The starting design is a 125-residue nanobody modelled against a bacterial mRNA interferase. Its binding loops, chiefly CDR2 and CDR3, lie across a loop, a short strand and a neighbouring helix of the target.

Target: MMRRGDIHAVDLDPGRGSEANKRRPAIIVSNDAANATAARLGRGVLTVVPVTSNIDRVYPFQVLLPAAVTGLARDSKAQAEQVRSIAVERVGERLGVVPNAIMLEVADALRLHLGL

Starting design: QVQLVESGGGSVQAGGSLRLSCAASGYTSRLYFVGWFRQAPGKEREGVAALRVSVGVAYYADSVKGRFTVSLDNAKNTVYLQMNSLKPEDTALYYCAAAVSRSWYGLRPEQFDYWGQGTQVTVSA

Structure prediction before any mutation:
């Protein structure tokens, strides 16, 4: 159920300063072998990229997520600079999916931000 | 390097239609956005329409929404602007533009890295 490229509601609290917080959409970016293991055990971690509907400015380490192709309620952006590990218990319902072409852009944004 | 060459401009009476073409050549595999800007005499260059290349999602200035359609033919590396219900205020030099960055601040010239030389569109009352 939790696959790389799926968008789920995720509880990101608590956060500090400029960290993404609250319950919001996030893209699962961890590989599916790891995702399947965490799901099977009911414990462990996933890696996610938080999503926000604040798209006034989309930086090179962020990715615009059109509602029309993702199933999100509004045009949004993926914040690769907010990538984080979360406990599998924090993952809620599936809200949508990122098309493969856009997942390549998310991967590029992560590489850019992480210096890889 | 990317080269952009526009064509299809011309003169038309109000209510008419024109289709602009922009042939892209060179290193086009990294283009994230392609689109159209325009500049009327004495005014600043303004965004008209853009496409997100990877998924074909279009963005339009409010002044042209519903009248203009941007599209891309990937096989020909050609972006089109179909302009319907033209008005005299659409008279401008139309530029094709392309961006290699996924940055987005709306339809702003600062986001675009490559520009064509422009094609004139003149709409008579």
């Amino acid at each position: 159920m939790m696959r790389r490229g799926d968008i789920h509601a995720v509880d990101l609290d608590p956060g500090r300063g400029s960290e993404a917080n609250k319950r919001r959409p996030a893209i699962i970016v961890s590989n599916d072998a790891a995702n399947a293991t965490a799901a099977r055990l009911g414990r462990g971690v996933l890696t996610v990229v938080p999503v926000t509907s604040n798209i006034d400015r989309v930086y090179p380490f962020q990715v615009l997520l059109p509602a029309a192709v993702t199933g999100l309620a509004r045009d949004s952006k993926a914040q690769a600079e907010q990538v984080r590990s979360i406990a599998v218990e924090r993952v809620g319902e599936r809200l949508g999916v990122v098309p493969n072409a856009i997942m390549l852009e998310v991967a590029d944004a992560l590489r850019l931000h992480l210096g890889l | 390097q990317v080269q952009l060459v526009e064509s299809g401009g011309g003169s038309v009476q109000a209510g008419g239609s024109l289709r602009l073409s922009c042939a892209a050549s060179g290193y086009t595999s990294r283009l994230y956005f392609v689109g159209w800007f325009r500049q009327a005499p004495g005014k600043e260059r303004e965004g008209v329409a853009a496409l997100r290349v990877s998924v074909g999602v279009a963005y339009y200035a409010d002044s042209v929404k519903g009248r203009f359609t941007v599209s891309l033919d990937n096989a020909k590396n050609t972006v089109y602007l179909q302009m319907n219900s033209l008005k005299p205020e659409d008279t401008a030099l139309y530029y094709c533009a392309a961006a290699v960055s996924r940055s987005w601040y709306g339809l702003r010239p600062e986001q675009f890295d490559y520009w064509g030389q422009g094609t004139q569109v003149t709409v008579s009352a």

Numbering runs sequentially along each chain and follows no antibody scheme. Binder Y32, R52 and S54 gather around target E105 on the helix, while binder R52, Y59 and W104 rest against target L64 on the strand. CDR3 also follows the target loop from R57 to P60. All structures and binding effects here, however plausible, are computed rather than measured. Each trial is compared with the template, the best design so far.

## Trial 1

Q: What do V to L at position 55, S to G at 101 and Y to R at 105 mean for target engagement?

A: Probably much weaker engagement. In the template, binder V55 touches target I102, binder Y105 hydrogen-bonds to target R57, and binder S101 has no steady partner. The variant has no reliable pose. Its arginine may repel target R57, but no change is isolated.

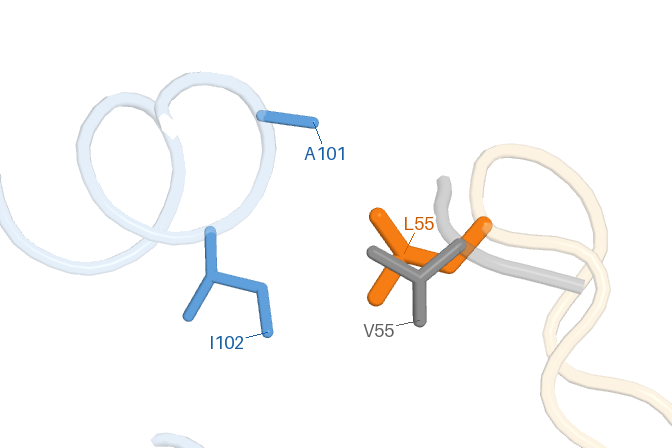
V to L at position 55 is shown with the old side chain gray, the new one orange, and target A101 and I102 blue. The close-ups each come from a single predicted structure, whose polar contacts are dashed; only those that persist from model to model count as bonds in the text.

## Trial 2

Q: How does a binder with S to D at position 54, R to Q at 102 and S to G at 103 compare with the template?

A: It probably underperforms by far, and its placement is uncertain. Aspartate puts a negative charge where serine hydrogen-bonds to target E105, which may cause repulsion. The other changes alter both residues that meet target P60.

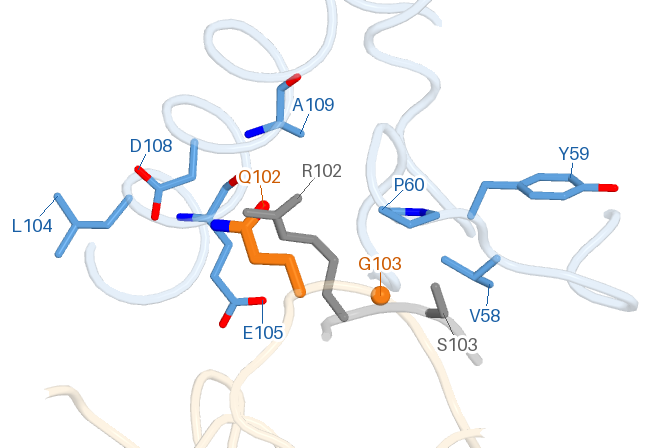
R to Q at position 102 and S to G at 103 are overlaid on the template's pose near target P60, D108 and A109.

## Trial 3

Q: What consequence do Y to F at position 59, R to H at 102 and Y to F at 105 have for binding?

A: Predicted binding becomes much weaker, with no dependable pose. Phenylalanine lacks tyrosine's hydroxyl, and histidine may be too short to span target P60 and D108 as arginine does. Their effects cannot be separated.

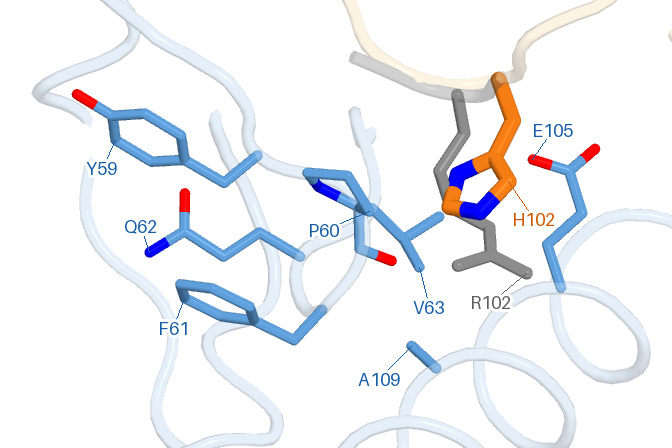
R to H at position 102 appears with target P60, Q62, E105 and A109.

## Trial 4

Q: Is W to I at position 104 enhancing, neutral or detrimental for affinity?

A: Strongly detrimental, the prediction says. Binder W104 pairs its backbone with that of target V58 and lies against target V58 and L64. The variant finds no settled position, suggesting that isoleucine, though hydrophobic, cannot replace the broad ring.

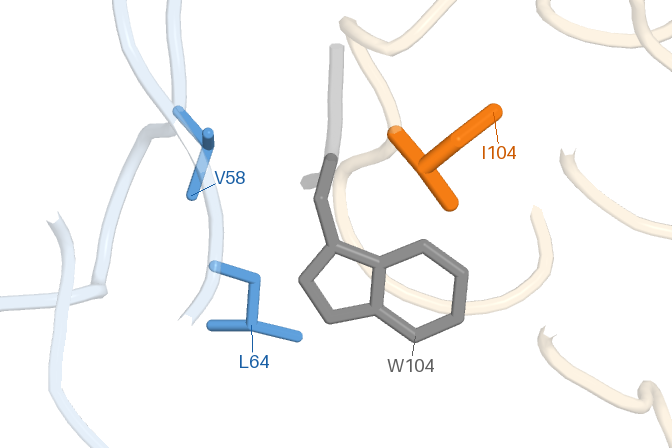
W to I at position 104 appears with target V58 and L64.

## Trial 5

Q: What happens to engagement with R to Y at position 102, S to M at 103 and W to F at 104?

A: It is probably much weaker. The three original CDR3 residues together hold target V58 and P60. Replacing them all may spoil that fit, though the modelled arrangement is too uncertain to show how.

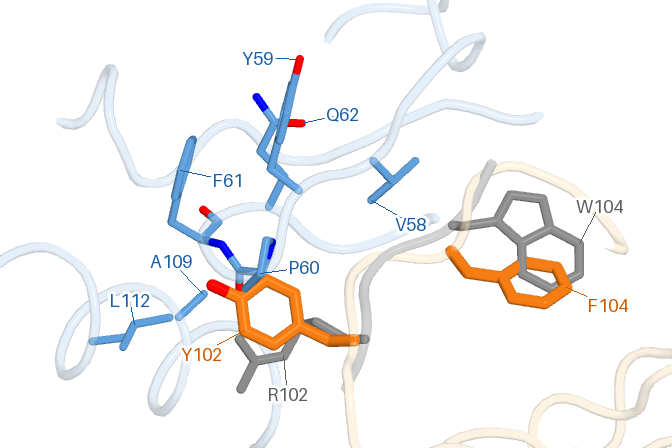
R to Y at position 102 and W to F at 104 are overlaid on the template's pose near target V58, P60 and A109.

## Trial 6

Q: How does R to N at position 102 fare against the template?

A: It probably underperforms by a wide margin. Binder R102 hydrogen-bonds to the backbone of target P60 and leans on target D108 and A109. This change alone leaves no reliable pose, so arginine's reach, charge or both seem important.

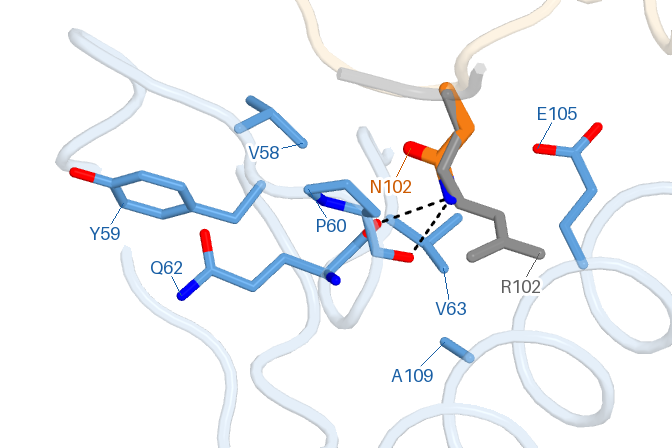
R to N at position 102 appears with target P60, E105 and A109.

## Trial 7

Q: What does S to Y at position 54 do to binding?

A: Binding is predicted to become far weaker. The small serine hydrogen-bonds to target E105. Tyrosine keeps a hydroxyl but carries it on a bulky ring that may not fit here, and the variant cannot be placed with confidence.

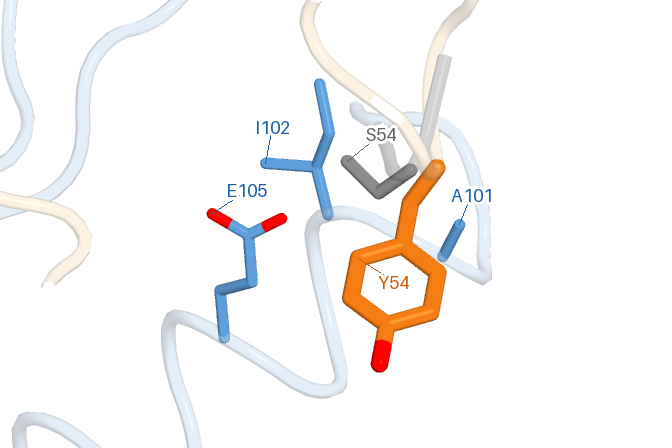
S to Y at position 54 appears with target A101, I102 and E105.

## Trial 8

Q: Are S to T at position 54, S to D at 101 and Y to P at 105 together enhancing, neutral or detrimental?

A: Strongly detrimental to predicted affinity, with no clear binding mode. Proline removes the aromatic ring that meets target R57 and restricts the backbone, while threonine adds a branch beside target E105. These or the new charge could be responsible.

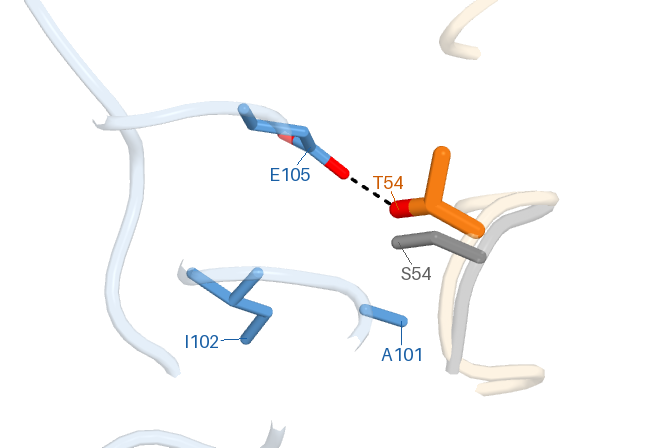
S to T at position 54 appears with target A101, I102 and E105.

## Trial 9

Q: What engagement follows from Y to R at position 32, S to N at 54 and Y to E at 105?

A: Probably far weaker engagement. The original residues meet target E105 and R57, and the new charges look complementary to those partners. Yet no trustworthy pose emerges, and the contacts do not explain why.

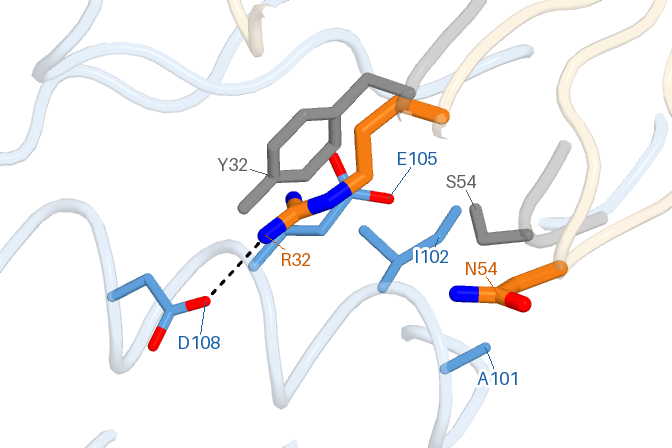
Y to R at position 32 and S to N at 54 appear with target I102, E105 and D108.

## Trial 10

Q: How does a binder with Y to R at position 32, W to I at 104 and Y to D at 105 measure up to the template?

A: It probably falls far short, and its position is unresolved. The isoleucine is already damaging alone in trial 4. Offering opposite charges to target E105 and R57 does not rescue it.

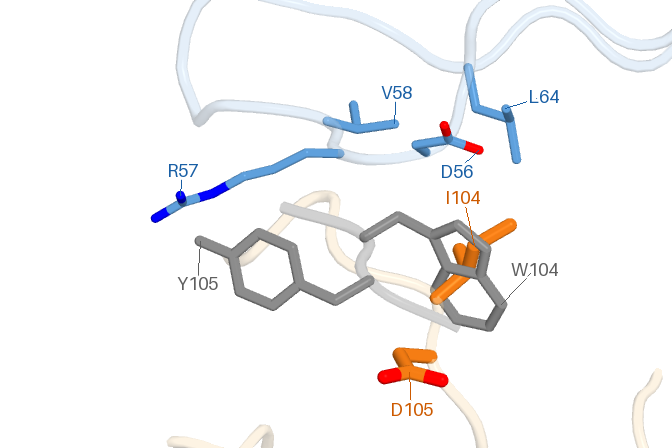
W to I at position 104 and Y to D at 105 appear with target R57, V58 and L64.

## Trial 11

Q: What consequence do Y to L at position 59, R to N at 102 and S to G at 103 have for binding?

A: Computed binding becomes much weaker, without a convincing pose. The asparagine may be enough to explain this, as in trial 6. Any further cost at target L64 or P60 from the other changes remains hidden.

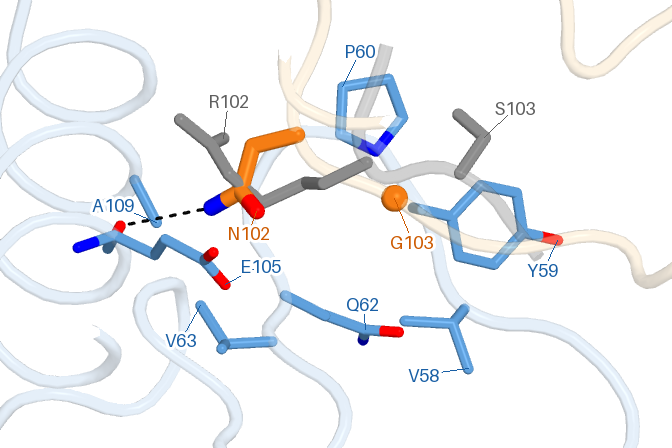
R to N at position 102 and S to G at 103 appear with target V58, P60 and A109.

## Trial 12

Q: Is the effect of S to N at position 54, W to H at 104 and Y to K at 105 enhancing, neutral or detrimental?

A: Strongly detrimental to expected affinity. Histidine offers target V58 and L64 less hydrophobic surface than tryptophan, and lysine may repel target R57. With the variant's placement in doubt, both explanations are tentative.

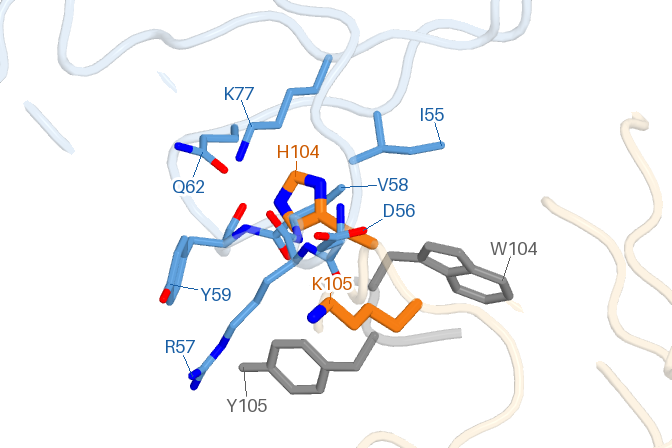
W to H at position 104 and Y to K at 105 are overlaid on the template's pose near target D56, R57 and V58.

## Trial 13

Q: What do R to S at position 52, S to Y at 103 and W to Q at 104 mean for engagement?

A: Probably much weaker engagement, with no firm pose. Binder R52 and W104 both cover target L64, and the arginine also forms a salt bridge with target E105. Smaller polar replacements plausibly leave that surface exposed.

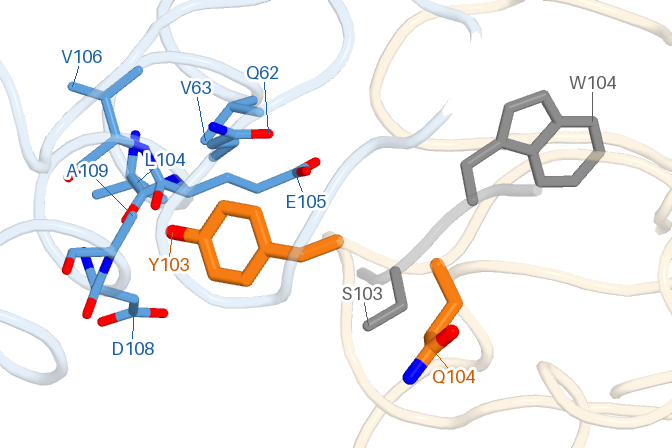
S to Y at position 103 and W to Q at 104 are overlaid on the template's pose near target Q62, E105 and D108.

## Trial 14

Q: How does R to Y at position 52 fare against the template?

A: It probably outperforms it by a wide margin. Tyrosine keeps arginine's contact with target L64 and the hydrogen bond to its backbone, and trades the salt bridge with target E105 for a hydrogen bond and packing. It also reaches target P66 and I102, while binder F33 gains contact with target L64. Fuller coverage of this hydrophobic patch likely outweighs the lost charge. This variant becomes the template.

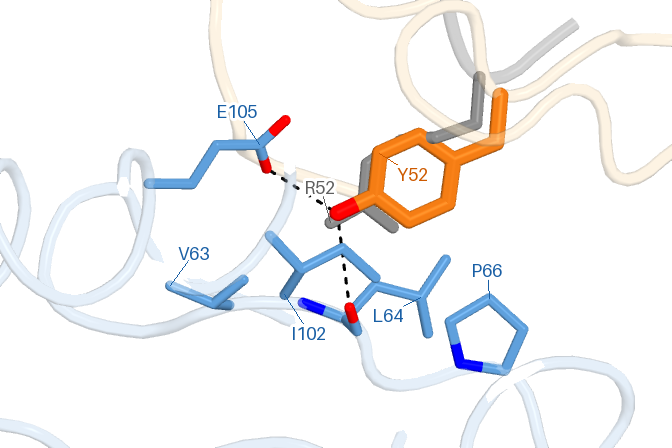
R to Y at position 52 appears with target L64, P66, I102 and E105.

## Trial 15

Q: What do Y to F at position 32, S to A at 103 and Y to I at 105 do to binding?

A: Predicted binding becomes stronger. Binder F32 still touches target E105, and binder I105 still touches target R57. Alanine settles against target P60, which serine only grazes in the template, although binder Y52 stops packing against target E105. Each change sheds a hydroxyl, perhaps making burial easier, but none can be credited alone. All three join Y52 in the template.

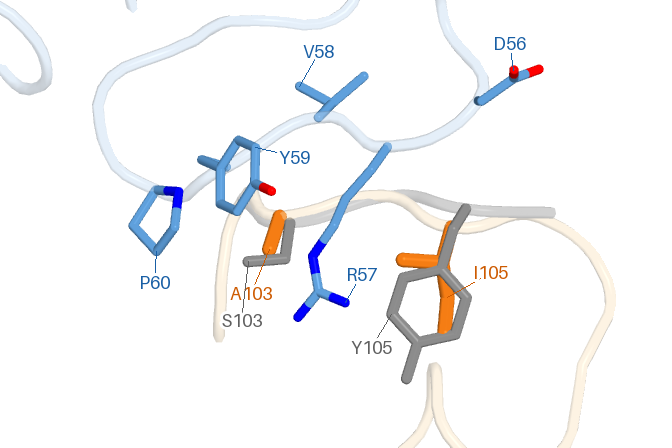
S to A at position 103 and Y to I at 105 appear with target R57, V58 and P60.

## Trial 16

Q: Is V to L at position 55 enhancing, neutral or detrimental?

A: Strongly detrimental to modelled affinity. Valine sits against target V69 and I102. Leucine keeps target I102 but exchanges V69 for P66, and binder Y52 loses its own contact with target I102. One extra carbon appears to disturb a closely fitted cluster.

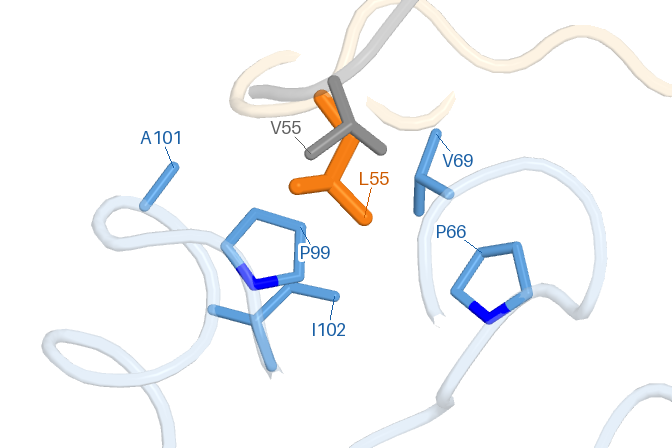
V to L at position 55 appears with target P66, V69 and I102.

## Trial 17

Q: What happens to engagement with F to K at position 32, V to L at 57 and I to Y at 105?

A: It is probably much weaker. Lysine gains a salt bridge with target E105, but binder R30 loses the one it makes in the template, so there may be no net benefit. Leucine keeps target P66 but shifts from target V69 to A68. Tyrosine still meets target R57, and binder A103 gains target Y59. The lost V69 contact echoes trial 16, though its role is unproven.

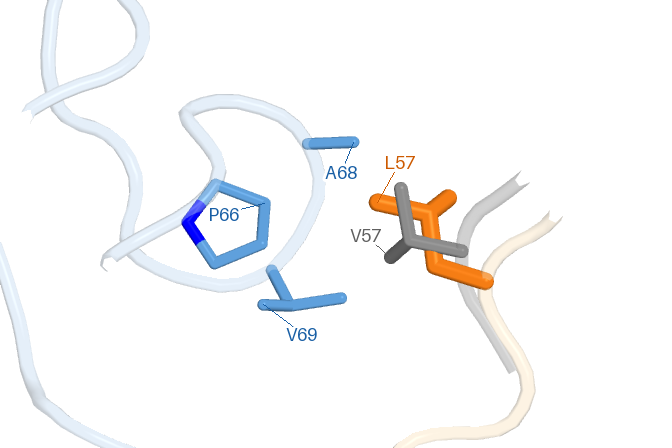
V to L at position 57 appears with target P66, A68 and V69.

## Trial 18

Q: How does a binder with Y to F at position 52, V to W at 55 and R to Y at 102 compare with the template?

A: It probably underperforms by far, with no credible pose. Phenylalanine lacks a hydroxyl to offer the backbone of target L64, and tryptophan may crowd a site where even leucine fares badly. Tyrosine cannot make the salt bridges that the template's R102 now forms with target E105 and D108. Any of these could contribute.

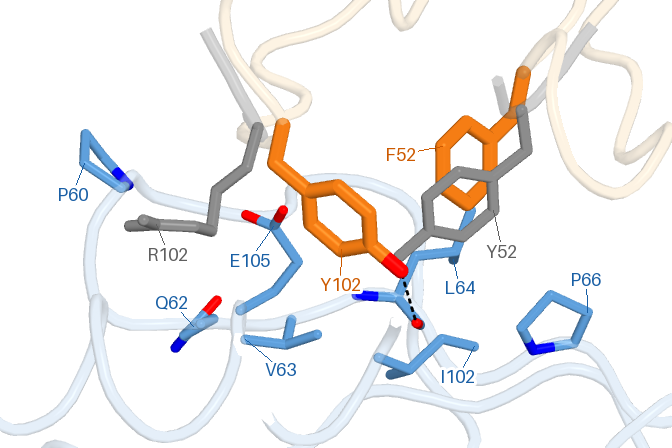
R to Y at position 102 and Y to F at 52 appear with target P60, L64, I102 and E105.

## The best design and what the target favors

The best design comes from trial 15 and is predicted to bind far better than the start, in a confidently modelled pose. It carries Y to F at position 32, R to Y at 52, S to A at 103 and Y to I at 105.

Final design: QVQLVESGGGSVQAGGSLRLSCAASGYTSRLFFVGWFRQAPGKEREGVAALYVSVGVAYYADSVKGRFTVSLDNAKNTVYLQMNSLKPEDTALYYCAAAVSRAWIGLRPEQFDYWGQGTQVTVSA

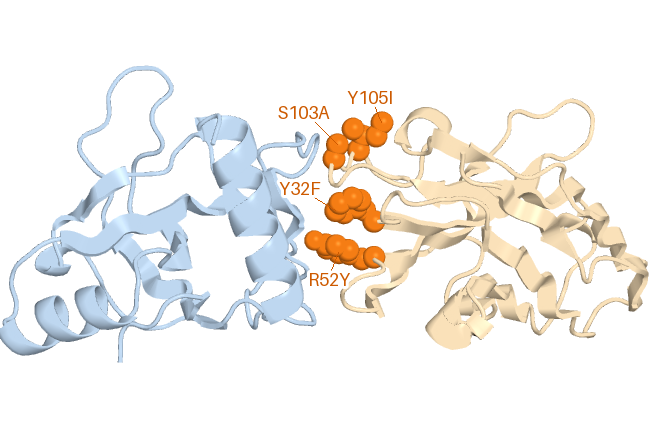
The whole final complex shows the target in pale blue and the binder in pale orange, with side chains that differ from the start as orange spheres.

The predictions favor close hydrophobic coverage of target L64, P66, V69 and I102. Binder Y52 is central, combining a ring with a hydrogen bond to the target backbone. Compact valines at binder positions 55 and 57 and aromatic residues at 33 and 59 complete that surface.

In CDR3, they favor a long, positive arginine at position 102, linking target P60 to the acidic helix, and a broad tryptophan at 104 over target V58 and L64. Nonpolar binder F32, A103 and I105 are favored as a group, while binder R30 supplies a further positive partner for target E105.

The predictions argue against extra bulk at binder positions 54 and 55, against shortening binder R102 or W104, and against swapping a fitted side chain for a charged one merely because an opposite charge lies nearby.